Interviewer: A glutamate on one of the target's helices has the nanobody's first binding loop gathered around it. The target is a helix-turn-helix DNA binding domain protein.

Target sequence: MTPRAGDLVKVRDPFDRRRRIVARVDRVVRSQTAANVRDVLVLEGIDGTFGMRDVVEILGEPTHEETPAAFEALRVLWTASARQVAEHLNISISAARRQLKTLEGRGVVTSRRVTGYSDWGRMTTITEYMLTPAYAKAEVLETIPQMIDELGPYEARRAAMQYGITHEEYLTAKESKRWEDR

Starting nanobody: EVQLVESGGGLVQPGGSLRLSCAASGRISFFRSSGWYRQAPGKGRELVAGINSSGSDTGYADSVKGRFTISRDNAKNTLYLQMNSLRPEDTAVYYCAFSIRSVPSVDEEDYNYWGQGTLVTVSS

Predicted complex (target, then binder):
Amino acid sequence: MTPRAGDLVKVRDPFDRRRRIVARVDRVVRSQTAANVRDVLVLEGIDGTFGMRDVVEILGEPTHEETPAAFEALRVLWTASARQVAEHLNISISAARRQLKTLEGRGVVTSRRVTGYSDWGRMTTITEYMLTPAYAKAEVLETIPQMIDELGPYEARRAAMQYGITHEEYLTAKESKRWEDR
Amino acid sequence: EVQLVESGGGLVQPGGSLRLSCAASGRISFFRSSGWYRQAPGKGRELVAGINSSGSDTGYADSVKGRFTISRDNAKNTLYLQMNSLRPEDTAVYYCAFSIRSVPSVDEEDYNYWGQGTLVTVSS
């Protein structure tokens, strides 16, 4: 199994063997030294290169036939319950839940528990799903100036942190609007 | 930054009706759920009704289900609460709230923005 550009991979951190990095492959590059020729990976948003031996797993975006429709629903909705995904896709709640569980098992989706009201008005626990940072981060970064405009800087930063955006990444994205206003 | 302005509160007799409005100024494209909270004197805030941005997913506290209807008009950026068959125990300050999350939560911490409140008094 060989990683290709566009695949989502889990790789070993070369400087901390217990750490894993999940990132999308930007490109595969032939690296040549006097002694060796080998292919290395350049990962999106990650400095340096990674050898093929560093690849733990190819998570890869599946083909259309392998990608549950719930993935695209979450790209649009950002967060959603199984009921909300089902409504968006016009499918049963149980079908939506199965797709979401499949995506969660693959590390594409994460979830949290939310207290809400049931159909009959009692408090109940609802599972709220969202894409993991590896799948959502680039899009969220592009929206930070708009989030600041709508939510203010404090709430925008709080929202960004839910998607794994670092303080430095946030500050860089915050400043991008100033260039446009020059 | 968005501002929320509630209106429609007032004094009404038991059995009467009121319609609350919450107009949002500015862009609200990141708010994916919203709701109405109320706070009676000496009590904590409670979620009365919640709704997602499309209007397809609503939730009501047991105490108001069948009497209150939450709705929104996305063209006007306005959230509504139609309150029918009002009772003295519905007397409270009513607040609208908006969240970037899609599930209408009962947890106040999940809401990003709040209105300043409008008083509803149900009394003879």
């Amino acid at each position: 199994m060989t990683p290709r550009a566009g695949d989502l991979v889990k790789v070993r951190d070369p400087f901390d063997r217990r750490r894993r990095i999940v990132a999308r492959v930007d490109r595969v590059v032939r690296s040549q030294t006097a002694a060796n020729v080998r292919d290395v990976l350049v990962l999106e948003g990650i400095d340096g290169t990674f050898g093929m031996r560093d690849v733990v797993e190819i998570l890869g975006e599946p083909t259309h036939e392998e990608t549950p429709a719930a993935f695209e629903a979450l790209r649009v909705l950002w967060t959603a319950s199984a009921r909300q995904v089902a409504e968006h896709l016009n499918i049963s709640i149980s079908a939506a839940r199965r797709q979401l569980k499949t995506l969660e098992g693959r590390g594409v989706v994460t979830s949290r528990r939310v207290t809400g009201y049931s159909d009959w008005g009692r408090m109940t626990t609802i599972t709220e799903y969202m894409l993991t940072p590896a799948y959502a981060k680039a899009e969220v970064l592009e929206t930070i100036p708009q989030m600041i405009d709508e939510l203010g800087p404090y709430e925008a930063r709080r929202a960004a942190m839910q998607y794994g955006i670092t303080h430095e990444e946030y500050l860089t994205a915050k400043e991008s609007k100033r260039w446009e206003d020059r | 930054e968005v501002q929320l302005v509630e209106s429609g509160g007032g004094l009404v007799q038991p059995g009467g009706s009121l319609r609350l409005s919450c107009a949002a100024s500015g862009r609200i494209s990141f708010f994916r759920s919203s709701g109405w909270y109320r706070q009676a004197p000496g009590k904590g805030r409670e979620l009365v009704a919640g709704i997602n941005s499309s209007g397809s997913d609503t939730g009501y506290a047991d105490s108001v289900k069948g009497r209150f209807t939450i709705s929104r008009d996305n063209a006007k950026n306005t959230l509504y609460l139609q309150m029918n068959s009002l009772r003295p125990e519905d007397t409270a300050v009513y607040y609208c709230a908006f969240s970037i999350r899609s599930v209408p939560s009962v947890d106040e911490e999940d809401y990003n923005y709040w209105g300043q409140g409008t008083l509803v008094t149900v009394s003879s």

Where is that glutamate?

Designer: It is target E150, numbering sequentially along each chain rather than by an antibody scheme. The binder's CDR1 loop meets it, while CDR2, CDR3 and the framework reach further across the site. Every structure and binding outcome here is computed, not measured.

Interviewer: With the starting design as the baseline, do S29G, I100K and P104Y, written S29->G, I100->K and P104->Y, reduce affinity?

Designer: Yes, predicted affinity falls sharply. In the baseline, CDR1's S29 hydrogen-bonds to target E150, and in CDR3, I100 rests against target A159 while P104 makes little contact. Glycine removes a hydroxyl and lysine puts charge beside a nonpolar residue, but no reliable pose emerges to show which replacement matters.

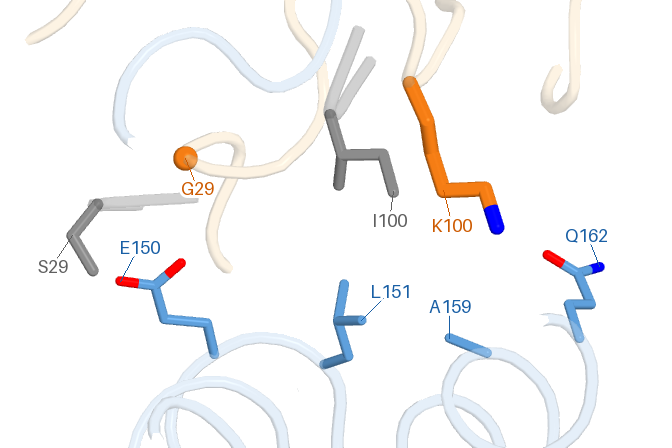
I100->K and S29->G near target E150, L151 and A159, with old side chains gray, new ones orange and target residues blue. The close-ups each come from a single predicted structure, whose polar contacts are dashed; only those that persist from model to model count as bonds in the text.

Interviewer: Can I order R32->Y with S56->G without risking binding?

Designer: No, a large drop is predicted. CDR1's R32 hydrogen-bonds to the backbone of target L77 and lies against target W78, whereas tyrosine finds no lasting contact. In CDR2, glycine nearly lets go of target E87. Arginine's reach and hydrogen-bond donors may be what is missed.

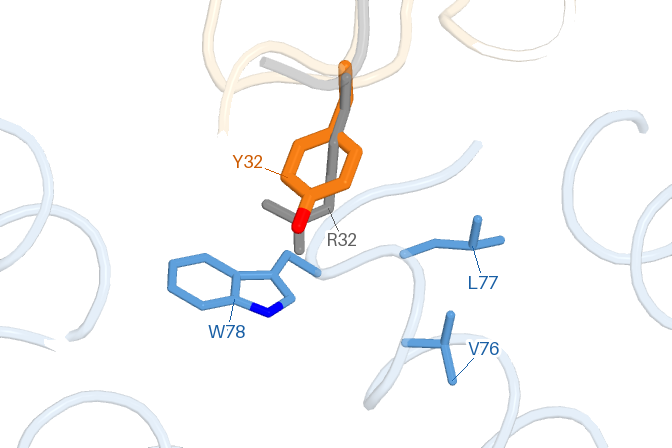
R32->Y beside target V76, L77 and W78.

Interviewer: Does a variant with G59->K, R101->H and Y113->Q lose affinity?

Designer: No, it gains predicted affinity and becomes the baseline. K59 in CDR2 reaches target Y117 and S118 and forms a salt bridge with target D119, despite the nearby positive charge of target R83. In CDR3, H101 gives up arginine's salt bridge to target E128 but hydrogen-bonds to both it and target R112, probably easing repulsion from the latter. Q113 trades packing on target L151 for a hydrogen bond to its backbone. Any of these could contribute.

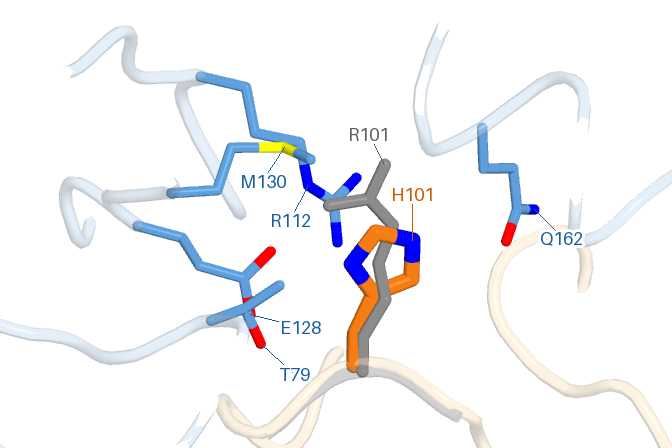
R101->H among target R112, E128 and Q162.

Interviewer: What happens with S29->P and N112->D?

Designer: Predicted binding deteriorates badly, leaving no trustworthy pose. Proline lacks the hydroxyl and backbone NH that serine can offer target E150. CDR3's N112 only grazes target E155, but aspartate there might be repelled.

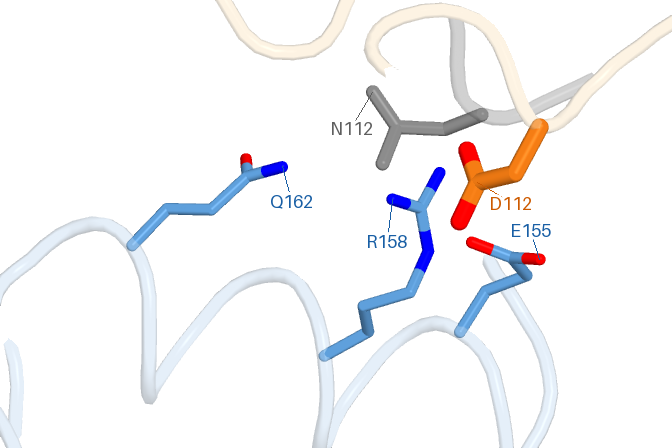
N112->D, overlaid on the earlier pose, near target E155 and R158.

Interviewer: Do S102->G and D110->R, both in CDR3, reduce affinity?

Designer: No, they raise predicted affinity, and both join the baseline. G102 loses serine's side-chain bonds but holds target T79 and Q84 through its backbone. Position 110 switches salt-bridge partners, from target R112 to target E128, and now packs against target V114, while H101 loses its bond to that glutamate. The new contacts may outweigh placing R110 near target R112, though neither replacement appears alone.

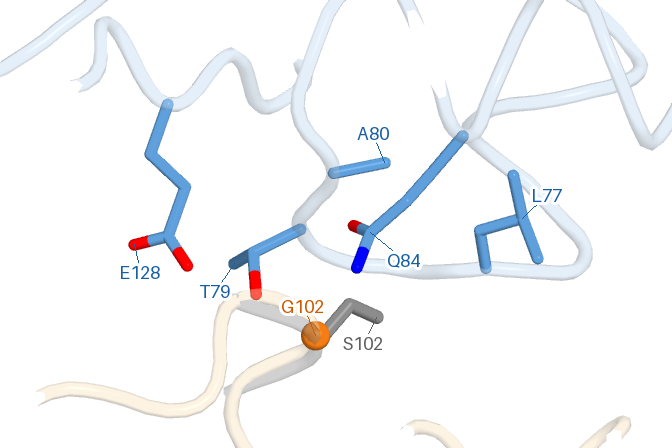
S102->G beside target T79, Q84 and E128.

Interviewer: Is it safe to order F30->L, F31->L and D107->S?

Designer: Yes, predicted binding holds about steady, so the baseline stays. In CDR1, L30 loses target W78 but still covers target T143, Q146, M147 and E150, and L31 keeps target L151. CDR3's position 107 hardly engages either way. Aromatic rings seem dispensable here if nonpolar bulk remains.

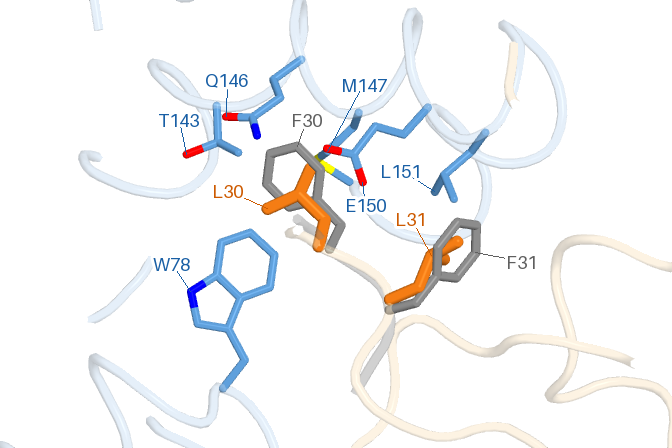
F30->L and F31->L against target W78, M147, E150 and L151.

Interviewer: Does the D57->E, G102->R variant lose affinity?

Designer: Yes, the predicted loss is large. CDR2's D57 has a salt bridge to target R83 and a hydrogen bond to target Q84; the longer glutamate only brushes them. R102 leans on target L77 and loses glycine's backbone bonds, while neighbouring V103 loses its bond to target E128. Both positions may be sensitive to size.

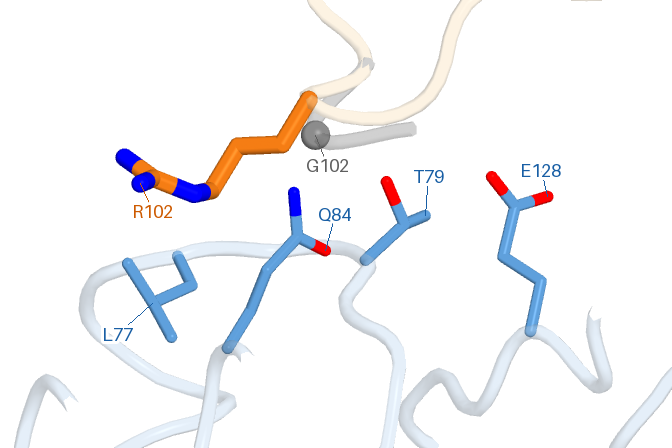
G102->R near target L77, T79 and Q84.

Interviewer: What becomes of binding with R27->N and G102->H?

Designer: It is predicted to weaken, plainly but less severely. CDR1's N27 gains packing against target E150. H102 reaches target L77 and keeps a bond to target Q84, but loses the backbone bonds to target T79, and D57 slips off target Q84. Again, bulk at 102 may displace the loop.

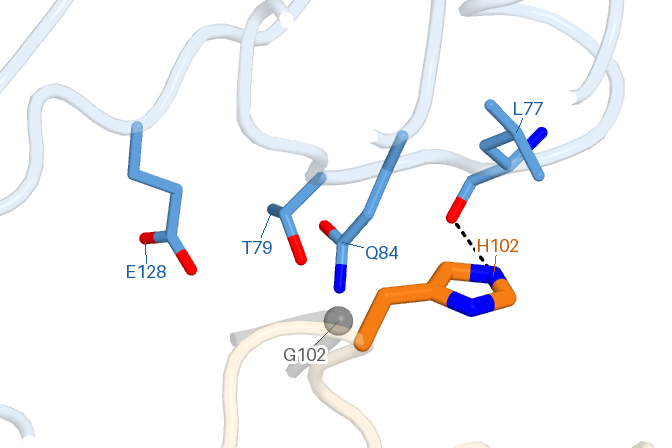
G102->H near target L77, T79 and Q84.

Interviewer: Do S29->L, D57->S and H101->R lower affinity?

Designer: Yes, steeply in the prediction, with no dependable pose. Leucine lacks the hydroxyl for target E150, serine lacks the charge for target R83, and arginine would restore positive charge beside target R112. Their effects cannot be separated.

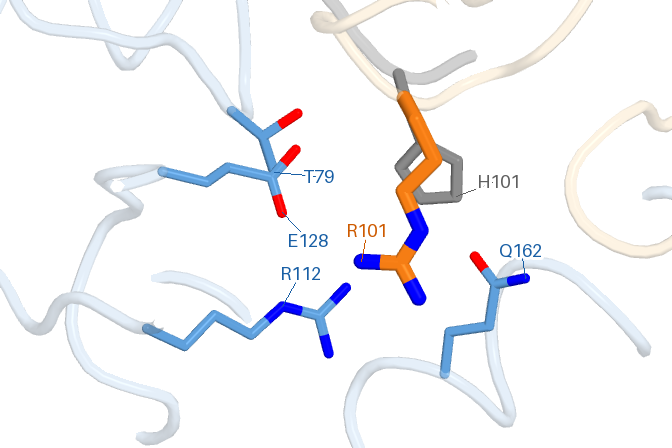
H101->R near target R112, E128 and Q162.

Interviewer: Could I order R32->Y with H101->L and keep binding?

Designer: No, expect a large drop; the model cannot place the binder convincingly. R32 now bonds to the backbones of target V76 and L77, and H101 to target R112. Tyrosine probably cannot reproduce the first arrangement, and leucine's side chain cannot hydrogen-bond.

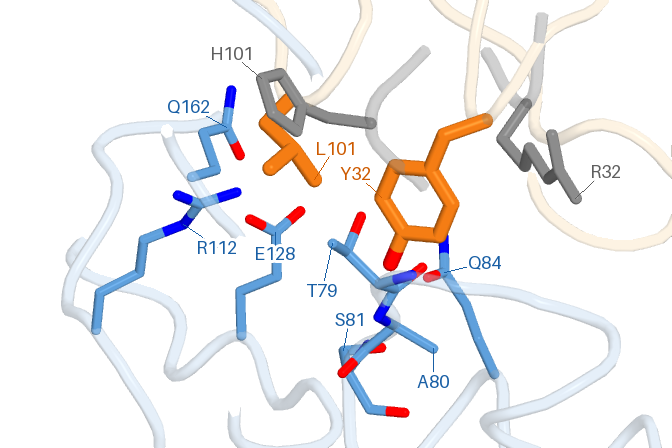
H101->L and R32->Y, overlaid on the earlier pose, with target T79, R112 and E128.

Interviewer: Is affinity lost with S29->N, I100->V and V106->W?

Designer: Yes, predicted affinity collapses. Asparagine changes the reach toward target E150, and valine offers less to target L151 and A159. CDR3's V106 pairs backbones with target T115 and nestles against target G116 and Y117, where tryptophan may not fit. Without a credible pose, these remain guesses.

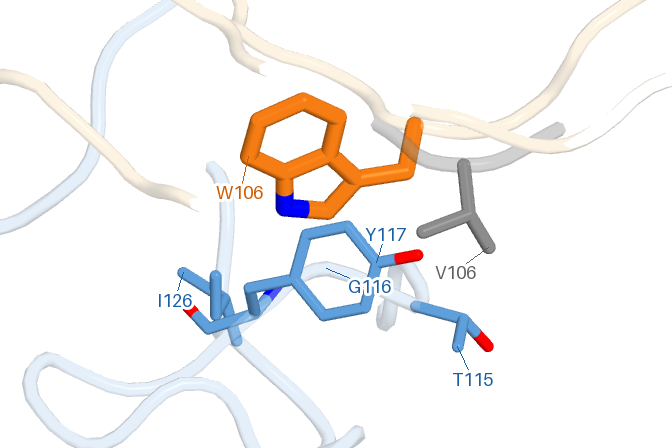
V106->W, overlaid on the earlier pose, beside target T115, G116 and Y117.

Interviewer: What happens with D57->T and N112->V?

Designer: Predicted binding gets much worse. T57 hydrogen-bonds to target E87 but abandons target R83 and Q84, and nearby K59 loses some packing. V112 still touches target E155 but lacks the hydrogen bond N112 makes in this baseline. The lost polar pairings plausibly explain it.

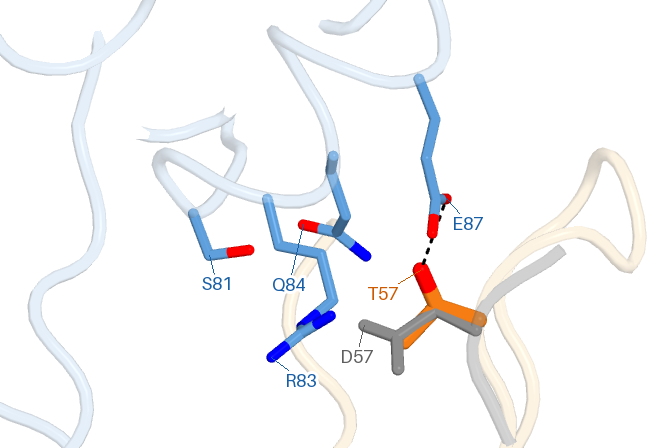
D57->T among target R83, Q84 and E87.

Interviewer: Do R27->S and F31->S cut affinity?

Designer: Yes, predicted affinity drops heavily, and the pose becomes uncertain. R27 only skims the target, whereas F31 covers target L151. Since leucine is tolerated at 31, I suspect the loss of nonpolar bulk.

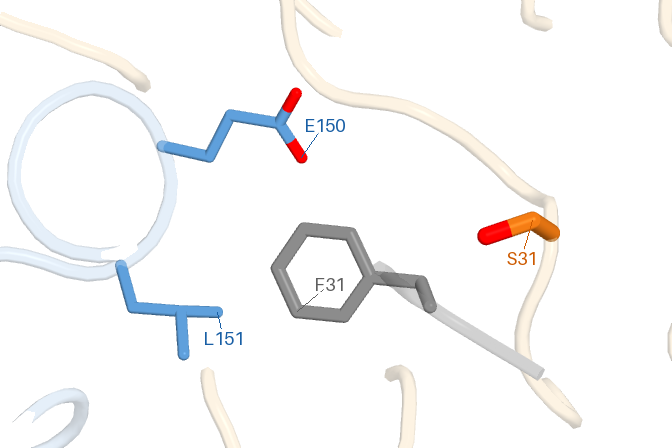
F31->S, overlaid on the earlier pose, near target E150 and L151.

Interviewer: Can I order I100->P, P104->L and S105->P without worry?

Designer: No, binding is expected to fall a long way, and no clear pose forms. I100's packing on target L151 and A159 is at stake, as is S105's hydrogen bond to the backbone of target T115. P104 has little contact, but moving prolines around could reshape CDR3.

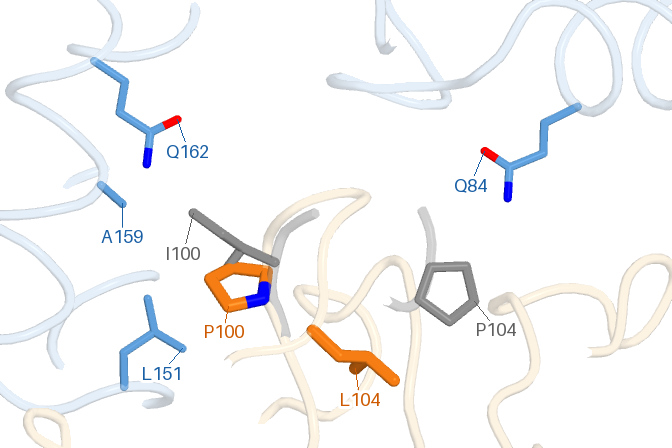
I100->P and P104->L, overlaid on the earlier pose, near target Q84, L151 and A159.

Interviewer: Does the D57->E, I100->D, E109->T variant lose affinity?

Designer: Yes, the predicted loss is severe, with no settled pose. Glutamate may again fit poorly at target R83 and Q84, and aspartate brings charge to nonpolar target L151 and A159. CDR3's E109 binds target R158 through its backbone, so the contacts say little about threonine.

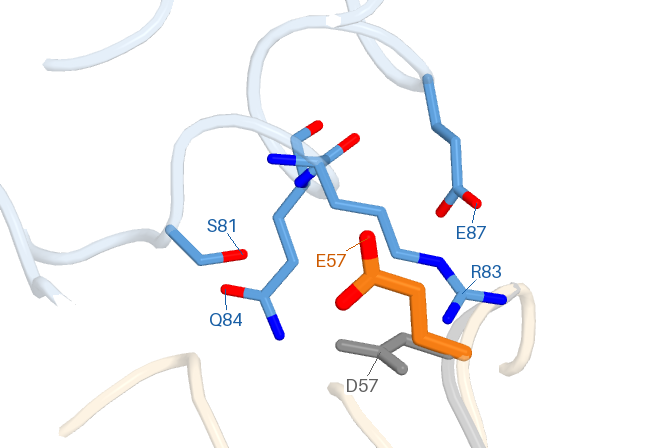
D57->E, overlaid on the earlier pose, near target R83 and Q84.

Interviewer: What happens with R27->N, F30->H and Y111->W?

Designer: Predicted binding stays about level, and the baseline stands. N27 packs against target E150. H30 keeps most of phenylalanine's packing and adds hydrogen bonds to target T143 and E150, while CDR3's position 111 goes from faint contact to nothing steady. N27 being tolerated here makes H102 the likelier cause of their earlier joint decline.

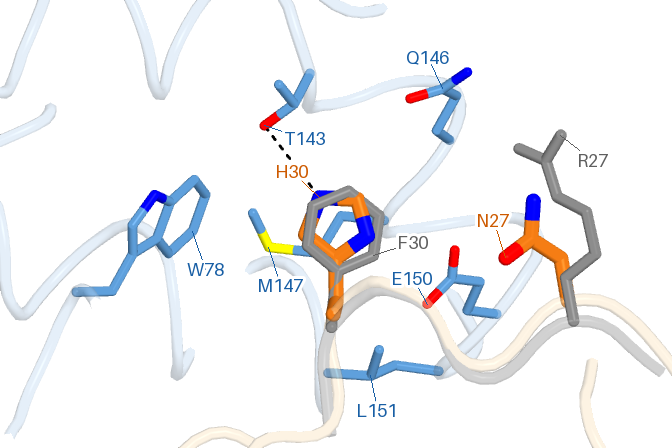
F30->H and R27->N near target W78, T143 and E150.

Interviewer: Which design is best overall?

Designer: The one carrying G59->K, R101->H, Y113->Q, S102->G and D110->R. It is predicted to bind better than the start, with a confidently modelled interface.

Final sequence: EVQLVESGGGLVQPGGSLRLSCAASGRISFFRSSGWYRQAPGKGRELVAGINSSGSDTKYADSVKGRFTISRDNAKNTLYLQMNSLRPEDTAVYYCAFSIHGVPSVDEERYNQWGQGTLVTVSS

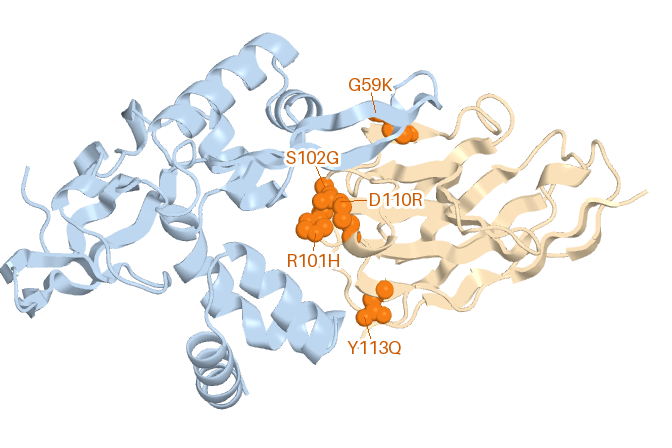
The final complex, target pale blue and binder pale orange, with side chains that differ from the start as orange spheres.

Interviewer: So what does this target want from a binder?

Designer: With the caution that replacements always come in groups, the predictions favor serine at 29 for target E150, sizeable side chains at 30 and 31 to cover that helix, and arginine at 32 for the backbone of target V76 and L77. In CDR2 they favor aspartate at 57 for target R83 and Q84, and lysine at 59 for target D119.

In CDR3 they favor isoleucine at 100, histidine at 101 beside target R112, glycine at 102, arginine at 110 for target E128, and hydrogen-bonding amides at 112 and 113. Valines at 103 and 106 lie along the target's strands, and framework L47, A61, D62 and K65 hold the stretch from target Y117 to G121.

The predictions argue against bulk at 102, charge at 100, a small polar residue at 31, new prolines in the contact loops, and replacing S29, R32 or D57, even when the replacement looks conservative.